Engineer: Our nanobody covers a surface formed by strands, loops and a helix on a UBP-type domain-containing protein from Sporadotrichida.

The target sequence is: MGGFAAVYPKTDCPHCVPENIKPLAEMIASGKKVTDPCTQCQVGGEVWLCLTCAEVHCSRYVEGHMALHNASEGHPLVFSFADFSYWCYICDSYVIHATLNHHKEGAAECFYKQKFGAESDADAIIQKMRESKHEPKDE

The starting binder is: EVQLVESGGGLVQAGGSLRLSCVASGITISFKSMAWYRQPPGNERDWVATIFPLLTLYADSVKGRFTVSRDNAKNTLYLQMNSLEPEDTATYYCWDDARDIWGQGTLVTVSS

A model of the two together, with the target as the first chain:
């Protein structure tokens, strides 16, 4: 999908709306892991997480199953388990947007600790996410 | 309450190097997307670089000469600038995209 040139990240992507974005913290609390493989070919590592439906599919640099997912389901936004960037298939660009700021929920930190071998720290973050779901608080 | 404070600017000769710092308070910069911008005198702000937790993207005009890094223990974002050119003269700003918060900037002047 993307080219070889440096890409100016898009800050005004119109697809970064709540309807397209399931919170990463909810996915983590229900069992999603940074090590989850592509659901179609089982490859790990170079995979994206669909922000709309939580399916994991490999990047164009493997078999391109996330691009096929976008074509069939129309879900535009993905999060990379490889480098923690965000991509919009419709805008054909990396994106930065306030709706994608999952750091406050501990999601990016949890995935980072899973990826780099600090599983006990990741488990503590997951436990805090589950406890927050049982105490109905709004941010 | 959230503040970004840039420092490290100054006068430097062409070909020289300079390291800018952006110290954050009121937020933790770990695991965030952040960026550097610059505003040349009399011109619009230009994008310089964006850092995701594990990926950094650079404008073509600075690629290979500038490097972004962060020190999570100091809650600080860095911009290492090498092989500086007069065209790099600008006020440099760091930016928190989640809250659309800018620092006050630090001036870099590159003389020939």
């Amino acid at each position: 999908m993307g080219g070889f040139a440096a890409v100016y990240p898009k800050t005004d992507c119109p697809h970064c709306v709540p309807e397209n974005i399931k919170p990463l913290a909810e996915m983590i609390a229900s069992g999603k892991k940074v090590t989850d493989p592509c659901t179609q070919c089982q490859v790990g590592g170079e995979v994206w997480l669909c922000l709309t439906c939580a399916e994991v599919h490999c990047s164009r640099y493997v078999e391109g199953h996330m691009a096929l997912h976008n074509a069939s389901e129309g879900h535009p936004l993905v999060f990379s388990f490889a480098d923690f960037s965000y991509w919009c298939y419709i805008c054909d660009s990396y994106v930065i947007h306030a709706t994608l700021n999952h750091h406050k929920e501990g999601a990016a930190e949890c995935f980072y600790k899973q990826k780099f071998g600090a599983e006990s720290d990741a488990d503590a973050i997951i436990q805090k996410m589950r406890e927050s779901k049982h105490e109905p608080k709004d941010e | 309450e959230v503040q970004l404070v840039e420092s490290g600017g100054g006068l430097v000769q062409a070909g020289g190097s300079l390291r800018l710092s952006c110290v954050a308070s009121g937020i933790t910069i770990s695991f965030k997307s952040m960026a550097w911008y610059r505003q040349p005198p009399g011109n619009e702000r230009d994008w310089v670089a964006t850092i995701f937790p594990l990926l950094t993207l650079y404008a073509d005009s600075v690629k290979g000469r500038f490097t972004v890094s962060r020190d999570n223990a100091k809650n600080t974002l860095y911009l290492q600038m090498n092989s500086l050119e007069p065209e790099d003269t600008a006020t440099y700003y760091c930016w928190d995209d989640a809250r659309d918060i800018w620092g006050q900037g630090t001036l870099v002047t590159v003389s020939s």

What meets what?

Analyst: Numbering each chain sequentially, the binder's CDR2 loop covers target Asp83, Phe84, Ser85, Tyr94 and Ile96. CDR1 meets the helix around target Tyr112, CDR3 reaches Thr11 and Ile96, and the framework rests against Val7 to Pro9. All structures and binding changes here are computed predictions, with nothing measured in a lab.

Engineer: The first mutant changes binder phenylalanine 31 to serine and leucine 54 to glycine. Phe31 touches target Ala108, Glu109 and Tyr112; Leu54 has a backbone hydrogen bond with Asp83 and contacts Phe84, Tyr112, Lys115 and Phe116. What happens?

Analyst: Predicted affinity is lower, so the start remains our parent, the best design so far. No reliable pose emerges. Removing two large hydrophobic side chains probably leaves the target's aromatic patch uncovered.

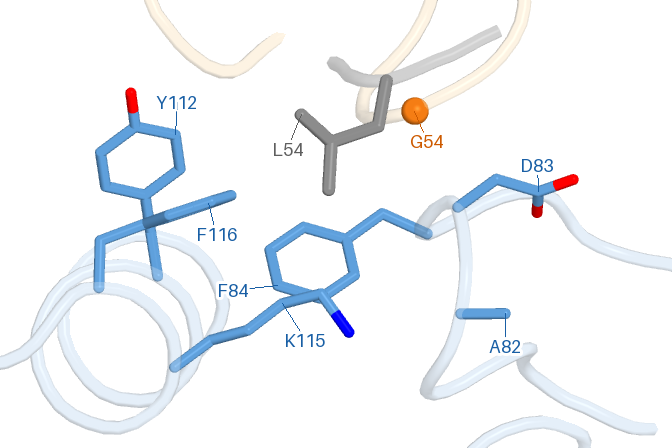
Leucine 54 to glycine on the parent's pose, with the old side chain gray, the new orange, and target residues including Asp83, Phe84 and Tyr112 blue. Here and below, any dashes link polar atoms that lie close in one sampled model; the text follows the consensus of the predictions, so the two can differ.

Engineer: What about proline 53 to leucine with alanine 98 to methionine? Pro53 rests on target Phe84, while binder Ala98 grazes the target's own Ala98 and Asn101.

Analyst: That is predicted to impair binding severely. Its placement is uncertain, but proline may shape CDR2, or the larger side chains may not fit.

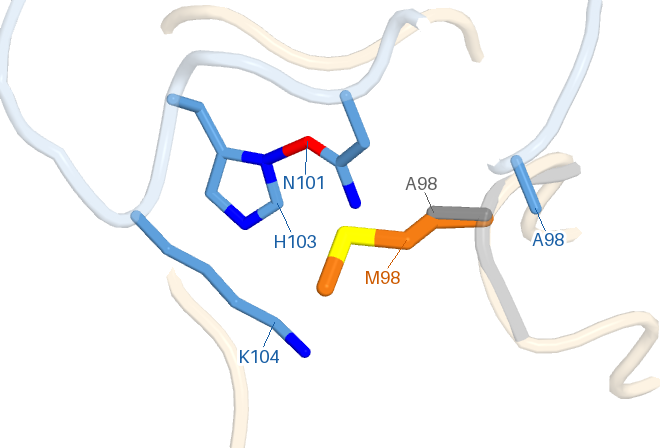
Alanine 98 to methionine, overlaid on the parent's pose near target Ala98 and Asn101.

Engineer: Take lysine 32 to alanine, leucine 57 to phenylalanine and aspartate 97 to proline. Lys32 brushes target Asn101, Leu57 touches Pro9 and Tyr94, and Asp97 touches Ile96.

Analyst: Predicted binding is about unchanged, and the parent stays. Ala32 meets target His103, Phe57 keeps only Tyr94, and Pro97 keeps Ile96. Binder Arg99 gains a hydrogen bond to His103, while target Pro9 trades Trp47 for Phe52. Gains and losses may cancel.

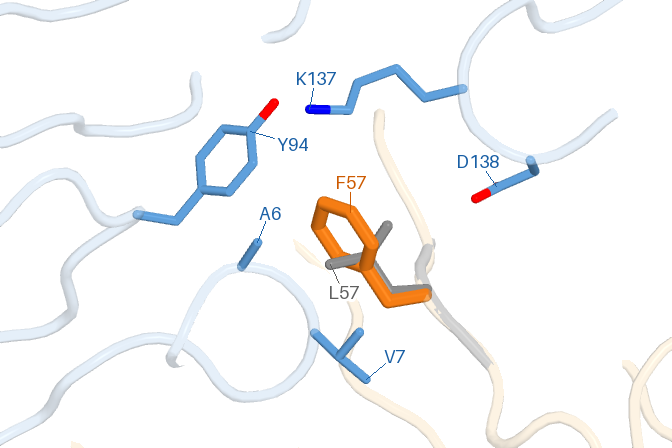
Leucine 57 to phenylalanine near target Val7 and Tyr94.

Engineer: And leucine 54 to valine, aspartate 97 to proline and arginine 99 to leucine? Leu54 covers target Asp83 and the aromatic patch, Asp97 meets Ile96, and Arg99 has no consistent partner.

Analyst: This mutant outperforms the parent in silico and replaces it. The pose shifts: Val54 touches target Asp83, Phe84 and Tyr112, and binder Leu55 takes over the backbone bond to Asp83. Pro97 keeps Ile96, while Leu99 remains unengaged. The shorter valine may let CDR2 settle differently, though no mutation is isolated.

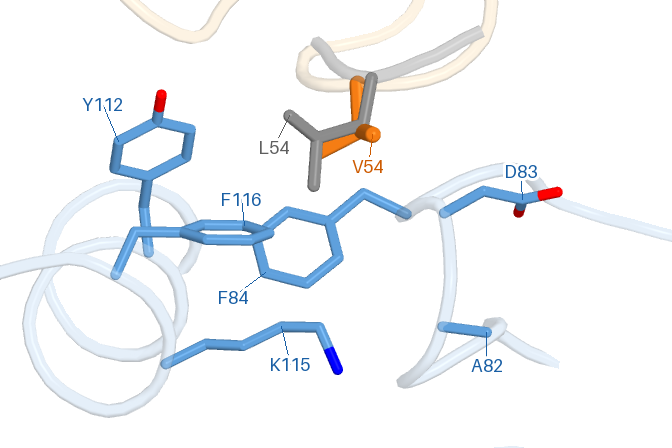
Leucine 54 to valine beside target Asp83, Phe84 and Tyr112.

Engineer: Next come phenylalanine 52 to arginine and leucine 55 to histidine. Phe52 lies on target Ser85, and Leu55 on Asp83 and Tyr94.

Analyst: It is a much poorer predicted binder, with no dependable pose. Burying charged or polar groups against these strands is probably costly.

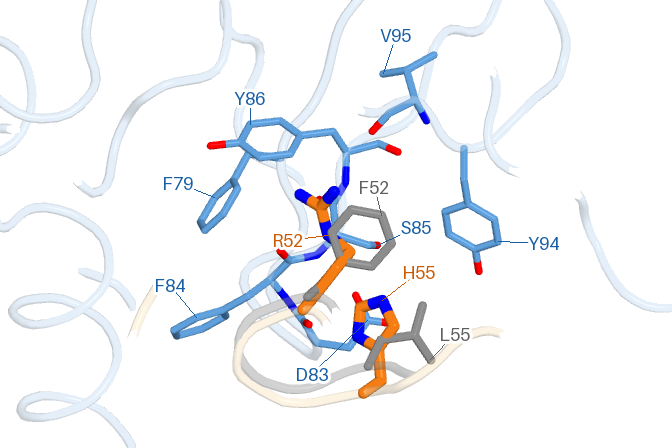
Phenylalanine 52 to arginine and leucine 55 to histidine, on the parent's pose near target Asp83, Ser85 and Tyr94.

Engineer: How about phenylalanine 31 to leucine with phenylalanine 52 to proline? The first ring touches target Glu109 and Tyr112, the second Ser85.

Analyst: Predicted affinity is far lower, and the binder cannot be placed reliably. Leucine may cover the helix less well, and proline could distort CDR2.

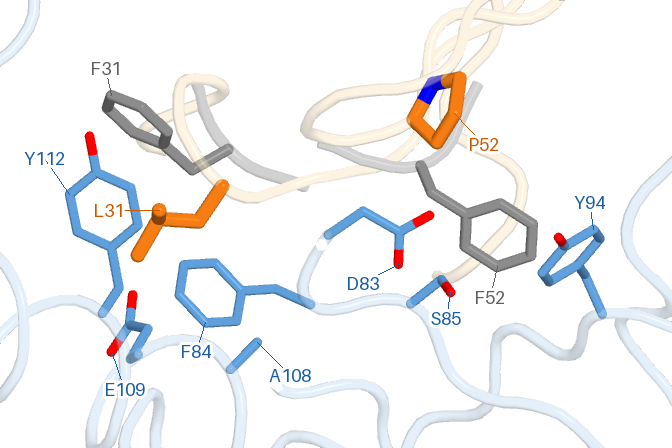
Phenylalanine 31 to leucine and phenylalanine 52 to proline, with target Ser85, Glu109 and Tyr112.

Engineer: Consider serine 33 to alanine and valine 54 to isoleucine. Ser33 contacts target Ile96; Val54 contacts Asp83, Phe84 and Tyr112.

Analyst: The pair scores far below the parent. The binder shifts, with Ala33 retaining target Ile96 and Ile54 losing Tyr112. The fit may be tight, but these contacts hardly explain so large a drop.

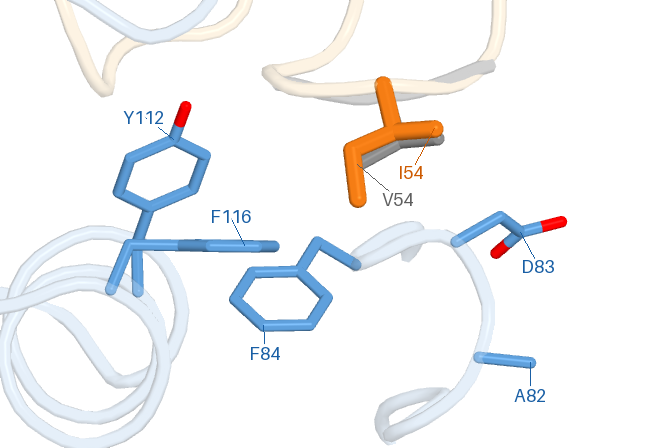
Valine 54 to isoleucine among target Asp83, Phe84 and Tyr112.

Engineer: What of threonine 28 to glutamate with lysine 32 to alanine? Thr28 skims target His103, and Lys32 now leans on it.

Analyst: Together they are predicted to improve binding, and both carry forward. Glu28 still skims target His103 and Ala32 still rests on it, so the contacts offer no explanation. A more negative CDR1 might suit the neighboring target Lys104.

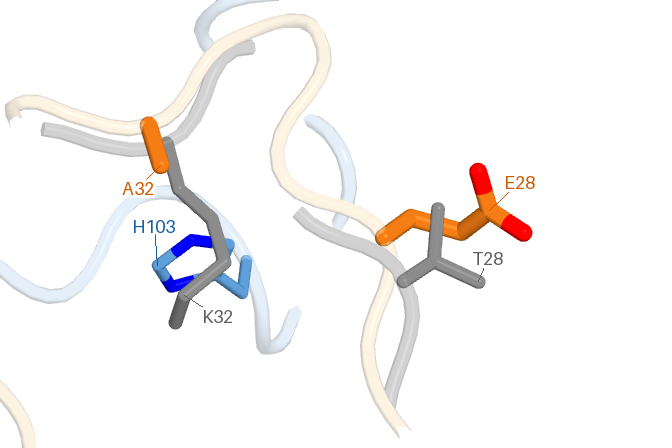
Threonine 28 to glutamate and lysine 32 to alanine beside target His103.

Engineer: Now alanine 32 to serine and valine 54 to aspartate. Ala32 touches target His103, and Val54 touches Asp83, Phe84, Tyr112 and Phe116.

Analyst: This underperforms badly in silico. Ser32 loosens from target His103. Asp54 takes the Asp83 backbone bond from Leu55 but loses Phe84 and Tyr112, and binder Glu28 approaches the like-charged target Glu109. A carboxylate probably fits poorly between aromatic rings and another aspartate.

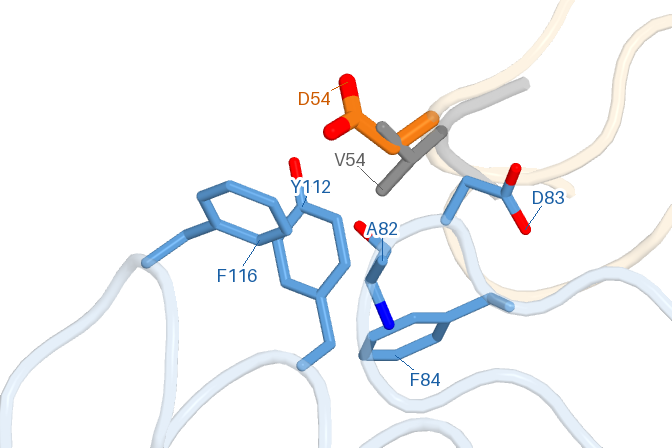
Valine 54 to aspartate near target Asp83, Phe84 and Phe116.

Engineer: Suppose we change isoleucine 29 to threonine, phenylalanine 52 to tryptophan and alanine 98 to aspartate. Ile29 has no regular contact, Phe52 covers target Ser85, Tyr94 and Ile96, and Ala98 grazes target Ile96 to Ala98.

Analyst: Predicted affinity falls sharply. Yet Trp52 adds target Pro9, and Asp98 touches His103 and hydrogen-bonds to the His102 backbone, while Thr29 stays free. The contacts don't account for the loss; tryptophan's bulk or a partly buried charge might.

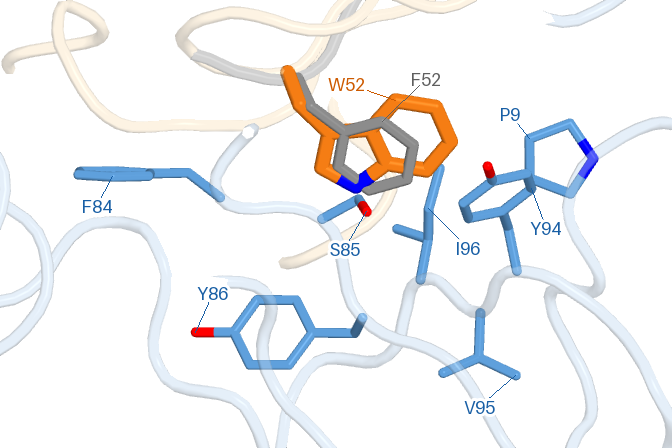
Phenylalanine 52 to tryptophan with target Pro9, Ser85, Tyr94 and Ile96.

Engineer: And alanine 32 to arginine, serine 33 to threonine and proline 97 to alanine? Ala32 meets target His103; the other two meet Ile96.

Analyst: That mutant scores well below the parent and yields no trustworthy pose. Larger CDR1 residues may crowd the interface, and losing proline may loosen CDR3.

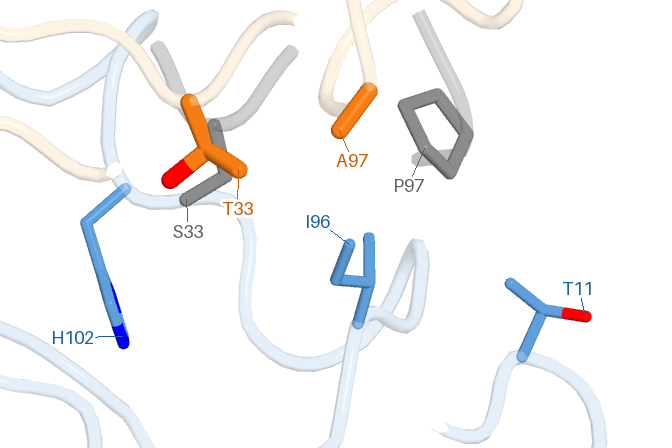
Serine 33 to threonine and proline 97 to alanine near target Thr11, Ile96 and His102.

Engineer: What follows from threonine 50 to isoleucine and proline 53 to phenylalanine? They touch target Pro9 and Phe84, respectively.

Analyst: A far poorer predicted binder. Both contacts persist, and Phe53 adds target Tyr112 and Ile126, so lost contact is no explanation. As with leucine there, the loop may miss proline's rigidity.

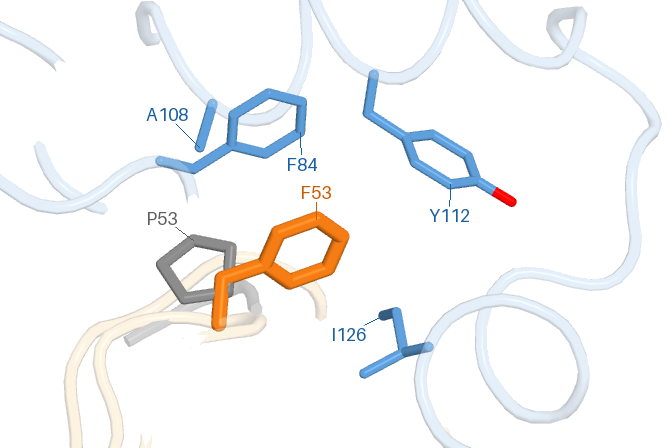
Proline 53 to phenylalanine among target Phe84, Tyr112 and Ile126.

Engineer: Take phenylalanine 31 to arginine with valine 54 to isoleucine. Phe31 lies against target Ala108, Glu109 and Tyr112, and Val54 against Asp83 and the aromatic patch.

Analyst: They are predicted to impair binding greatly. Arg31 loses target Ala108 but forms a salt bridge with Glu109 and a hydrogen bond to the Ala118 backbone; Ile54 adds Ile125 and Met129. Polar bonds may not repay the lost ring, though Ile54 also appears in an earlier losing mutant.

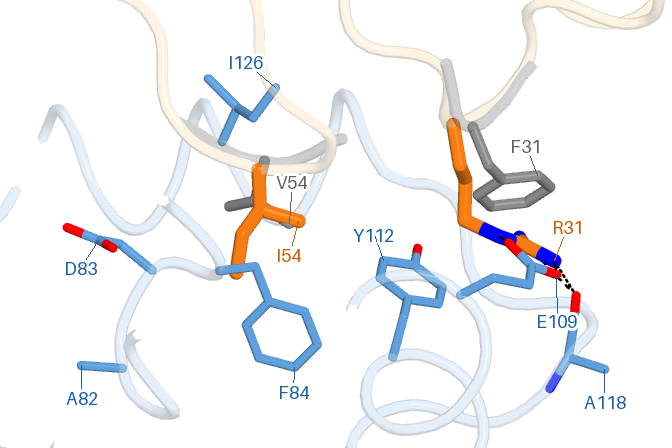
Phenylalanine 31 to arginine and valine 54 to isoleucine, with target Phe84, Glu109 and Tyr112.

Engineer: How about phenylalanine 52 to leucine and leucine 57 to phenylalanine? Phe52 touches target Ser85, Tyr94 and Ile96, and Leu57 touches Tyr94.

Analyst: Predicted affinity is higher, making this the parent. Leu52 contacts target Pro9, Tyr94 and Ile96, and Phe57 spans Tyr8, Pro9 and Tyr94. Binder Ala32 and Ser33 gain hydrogen bonds to target His102, and Phe31 reaches Ile126, although some contacts go, including Val54 with target Phe84. Phe57 appears earlier without a net gain, so the smaller Leu52 may help accommodate it.

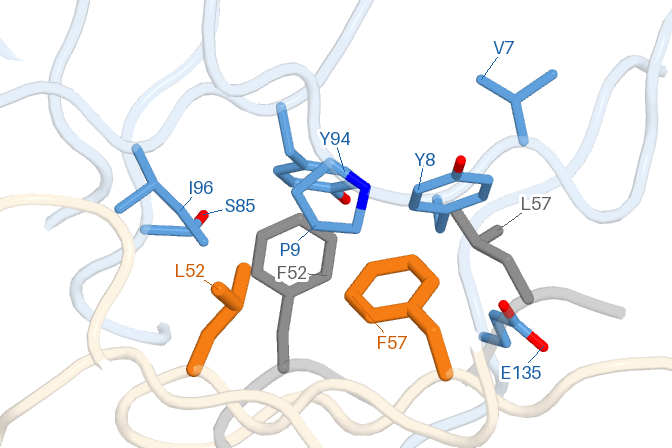
Phenylalanine 52 to leucine and leucine 57 to phenylalanine beside target Tyr8, Pro9, Tyr94 and Ile96.

Engineer: Next are phenylalanine 31 to arginine, proline 97 to asparagine and leucine 99 to arginine. Phe31 touches target Ala108, Glu109, Tyr112 and Ile126; Pro97 meets Thr11 and Ile96; Leu99 now meets His103.

Analyst: In silico, this underperforms by a wide margin. There is no clear pose, but turning three nonpolar side chains polar probably sacrifices hydrophobic packing.

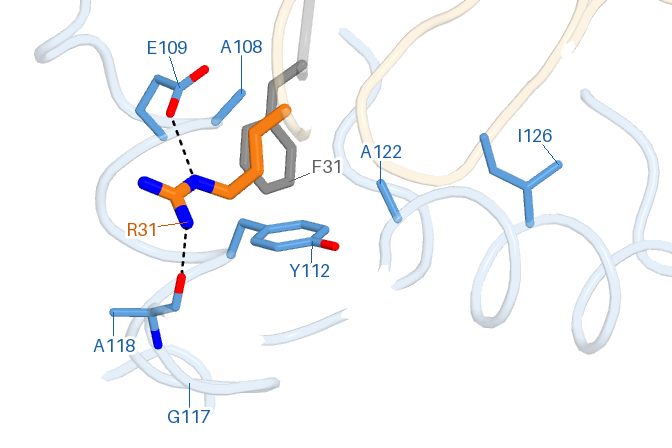
Phenylalanine 31 to arginine near target Ala108, Glu109, Tyr112 and Ile126.

Engineer: And phenylalanine 57 to tryptophan with tryptophan 95 to glutamate? Phe57 covers target Tyr8, Pro9 and Tyr94, and Trp95 covers Thr11.

Analyst: It scores below the parent. Trp57 adds target Pro136 and a hydrogen bond to the Val7 backbone, but Glu95 loses Thr11. Binder Leu52 leaves Pro9 and Tyr94, and Ala32 loses its His102 bond. Those losses may outweigh the larger ring's reach.

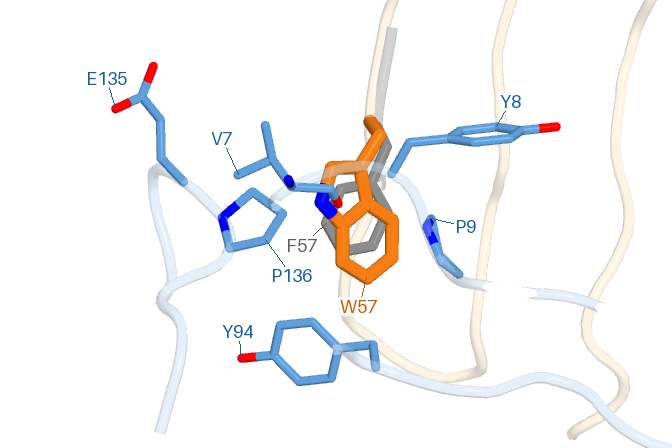
Phenylalanine 57 to tryptophan with target Val7, Tyr8, Tyr94 and Pro136.

Engineer: Consider serine 33 to threonine and leucine 55 to proline. Ser33 touches target Ile96 and hydrogen-bonds to His102; Leu55 contacts Asp83, Tyr94, Lys133 and Pro136.

Analyst: Predicted binding is much weaker. Pro55 keeps only target Asp83, and Thr33 redirects its hydrogen bond to Asn101. Binder Ala32 loses His102, and Phe31 loses Ala108 and Ile126, suggesting that both loops sit less snugly.

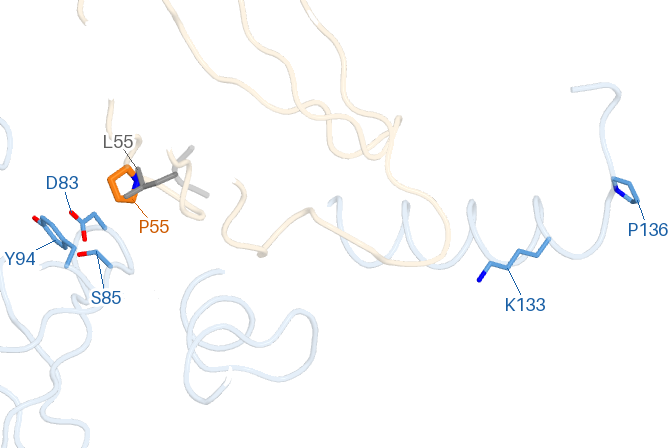
Leucine 55 to proline among target Asp83, Tyr94, Lys133 and Pro136.

Engineer: What about alanine 32 to valine and leucine 55 to alanine? Ala32 has its backbone bond with target His102, and Leu55 has those same partners.

Analyst: The mutant is a far poorer predicted binder, without a settled pose. Valine may crowd the backbone bond, while alanine is probably too short to replace leucine's packing.

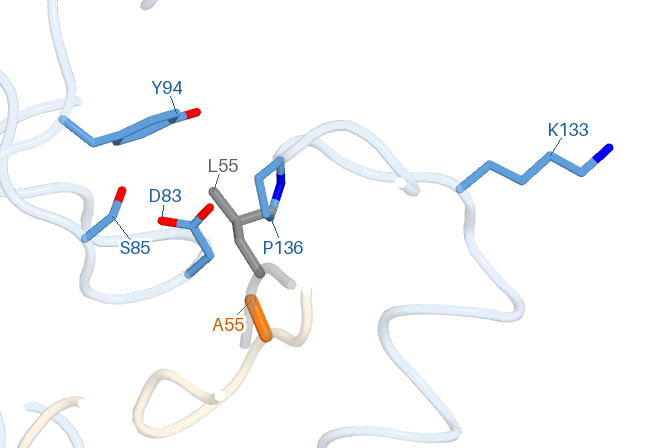
Leucine 55 to alanine near target Asp83, Tyr94, Lys133 and Pro136.

Engineer: Which design is best overall?

Analyst: The current parent, which scores far above the start with a confidently predicted interface. It carries threonine 28 to glutamate, lysine 32 to alanine, phenylalanine 52 to leucine, leucine 54 to valine, leucine 57 to phenylalanine, aspartate 97 to proline and arginine 99 to leucine.

Its sequence is: EVQLVESGGGLVQAGGSLRLSCVASGIEISFASMAWYRQPPGNERDWVATILPVLTFYADSVKGRFTVSRDNAKNTLYLQMNSLEPEDTATYYCWDPALDIWGQGTLVTVSS

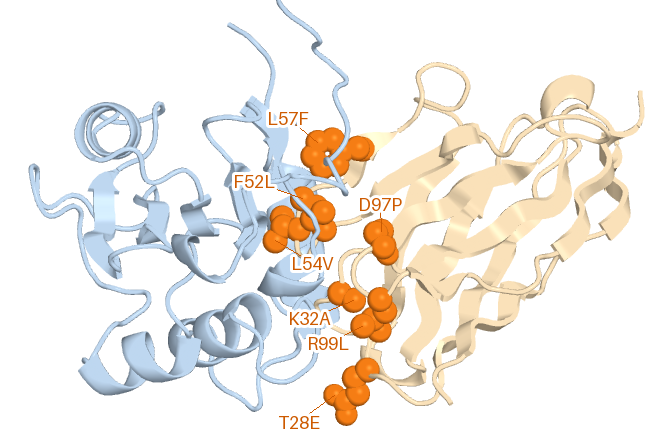
The whole final complex, with the target pale blue, the binder pale orange and the mutated side chains as orange spheres.

Engineer: So what does this target want from a binder?

Analyst: The mutations come in groups, so individual preferences are inferred. The predictions favor a closely sized hydrophobic CDR2: Leu52, Leu55 and Phe57 around target Tyr94, rigid Pro53 on Phe84, and compact Val54 against Asp83, Met129 and Arg130. In CDR1, they favor aromatic Phe31 against the helices, small Ala32 and Ser33 hydrogen-bonding to target His102, and Glu28, which forms a salt bridge with target Lys104 despite nearby Glu109. In CDR3, nonpolar Trp95, Pro97 and Leu99 cover target Thr11, Ile96 and His103.

They disfavor charges at binder positions 31, 52, 54 and 95, enlarging Ala32, Ser33 or Val54, and replacing Pro53 or Leu55. Extra contacts from bulkier residues repeatedly accompany lower predicted affinity, so the predictions favor fit over size.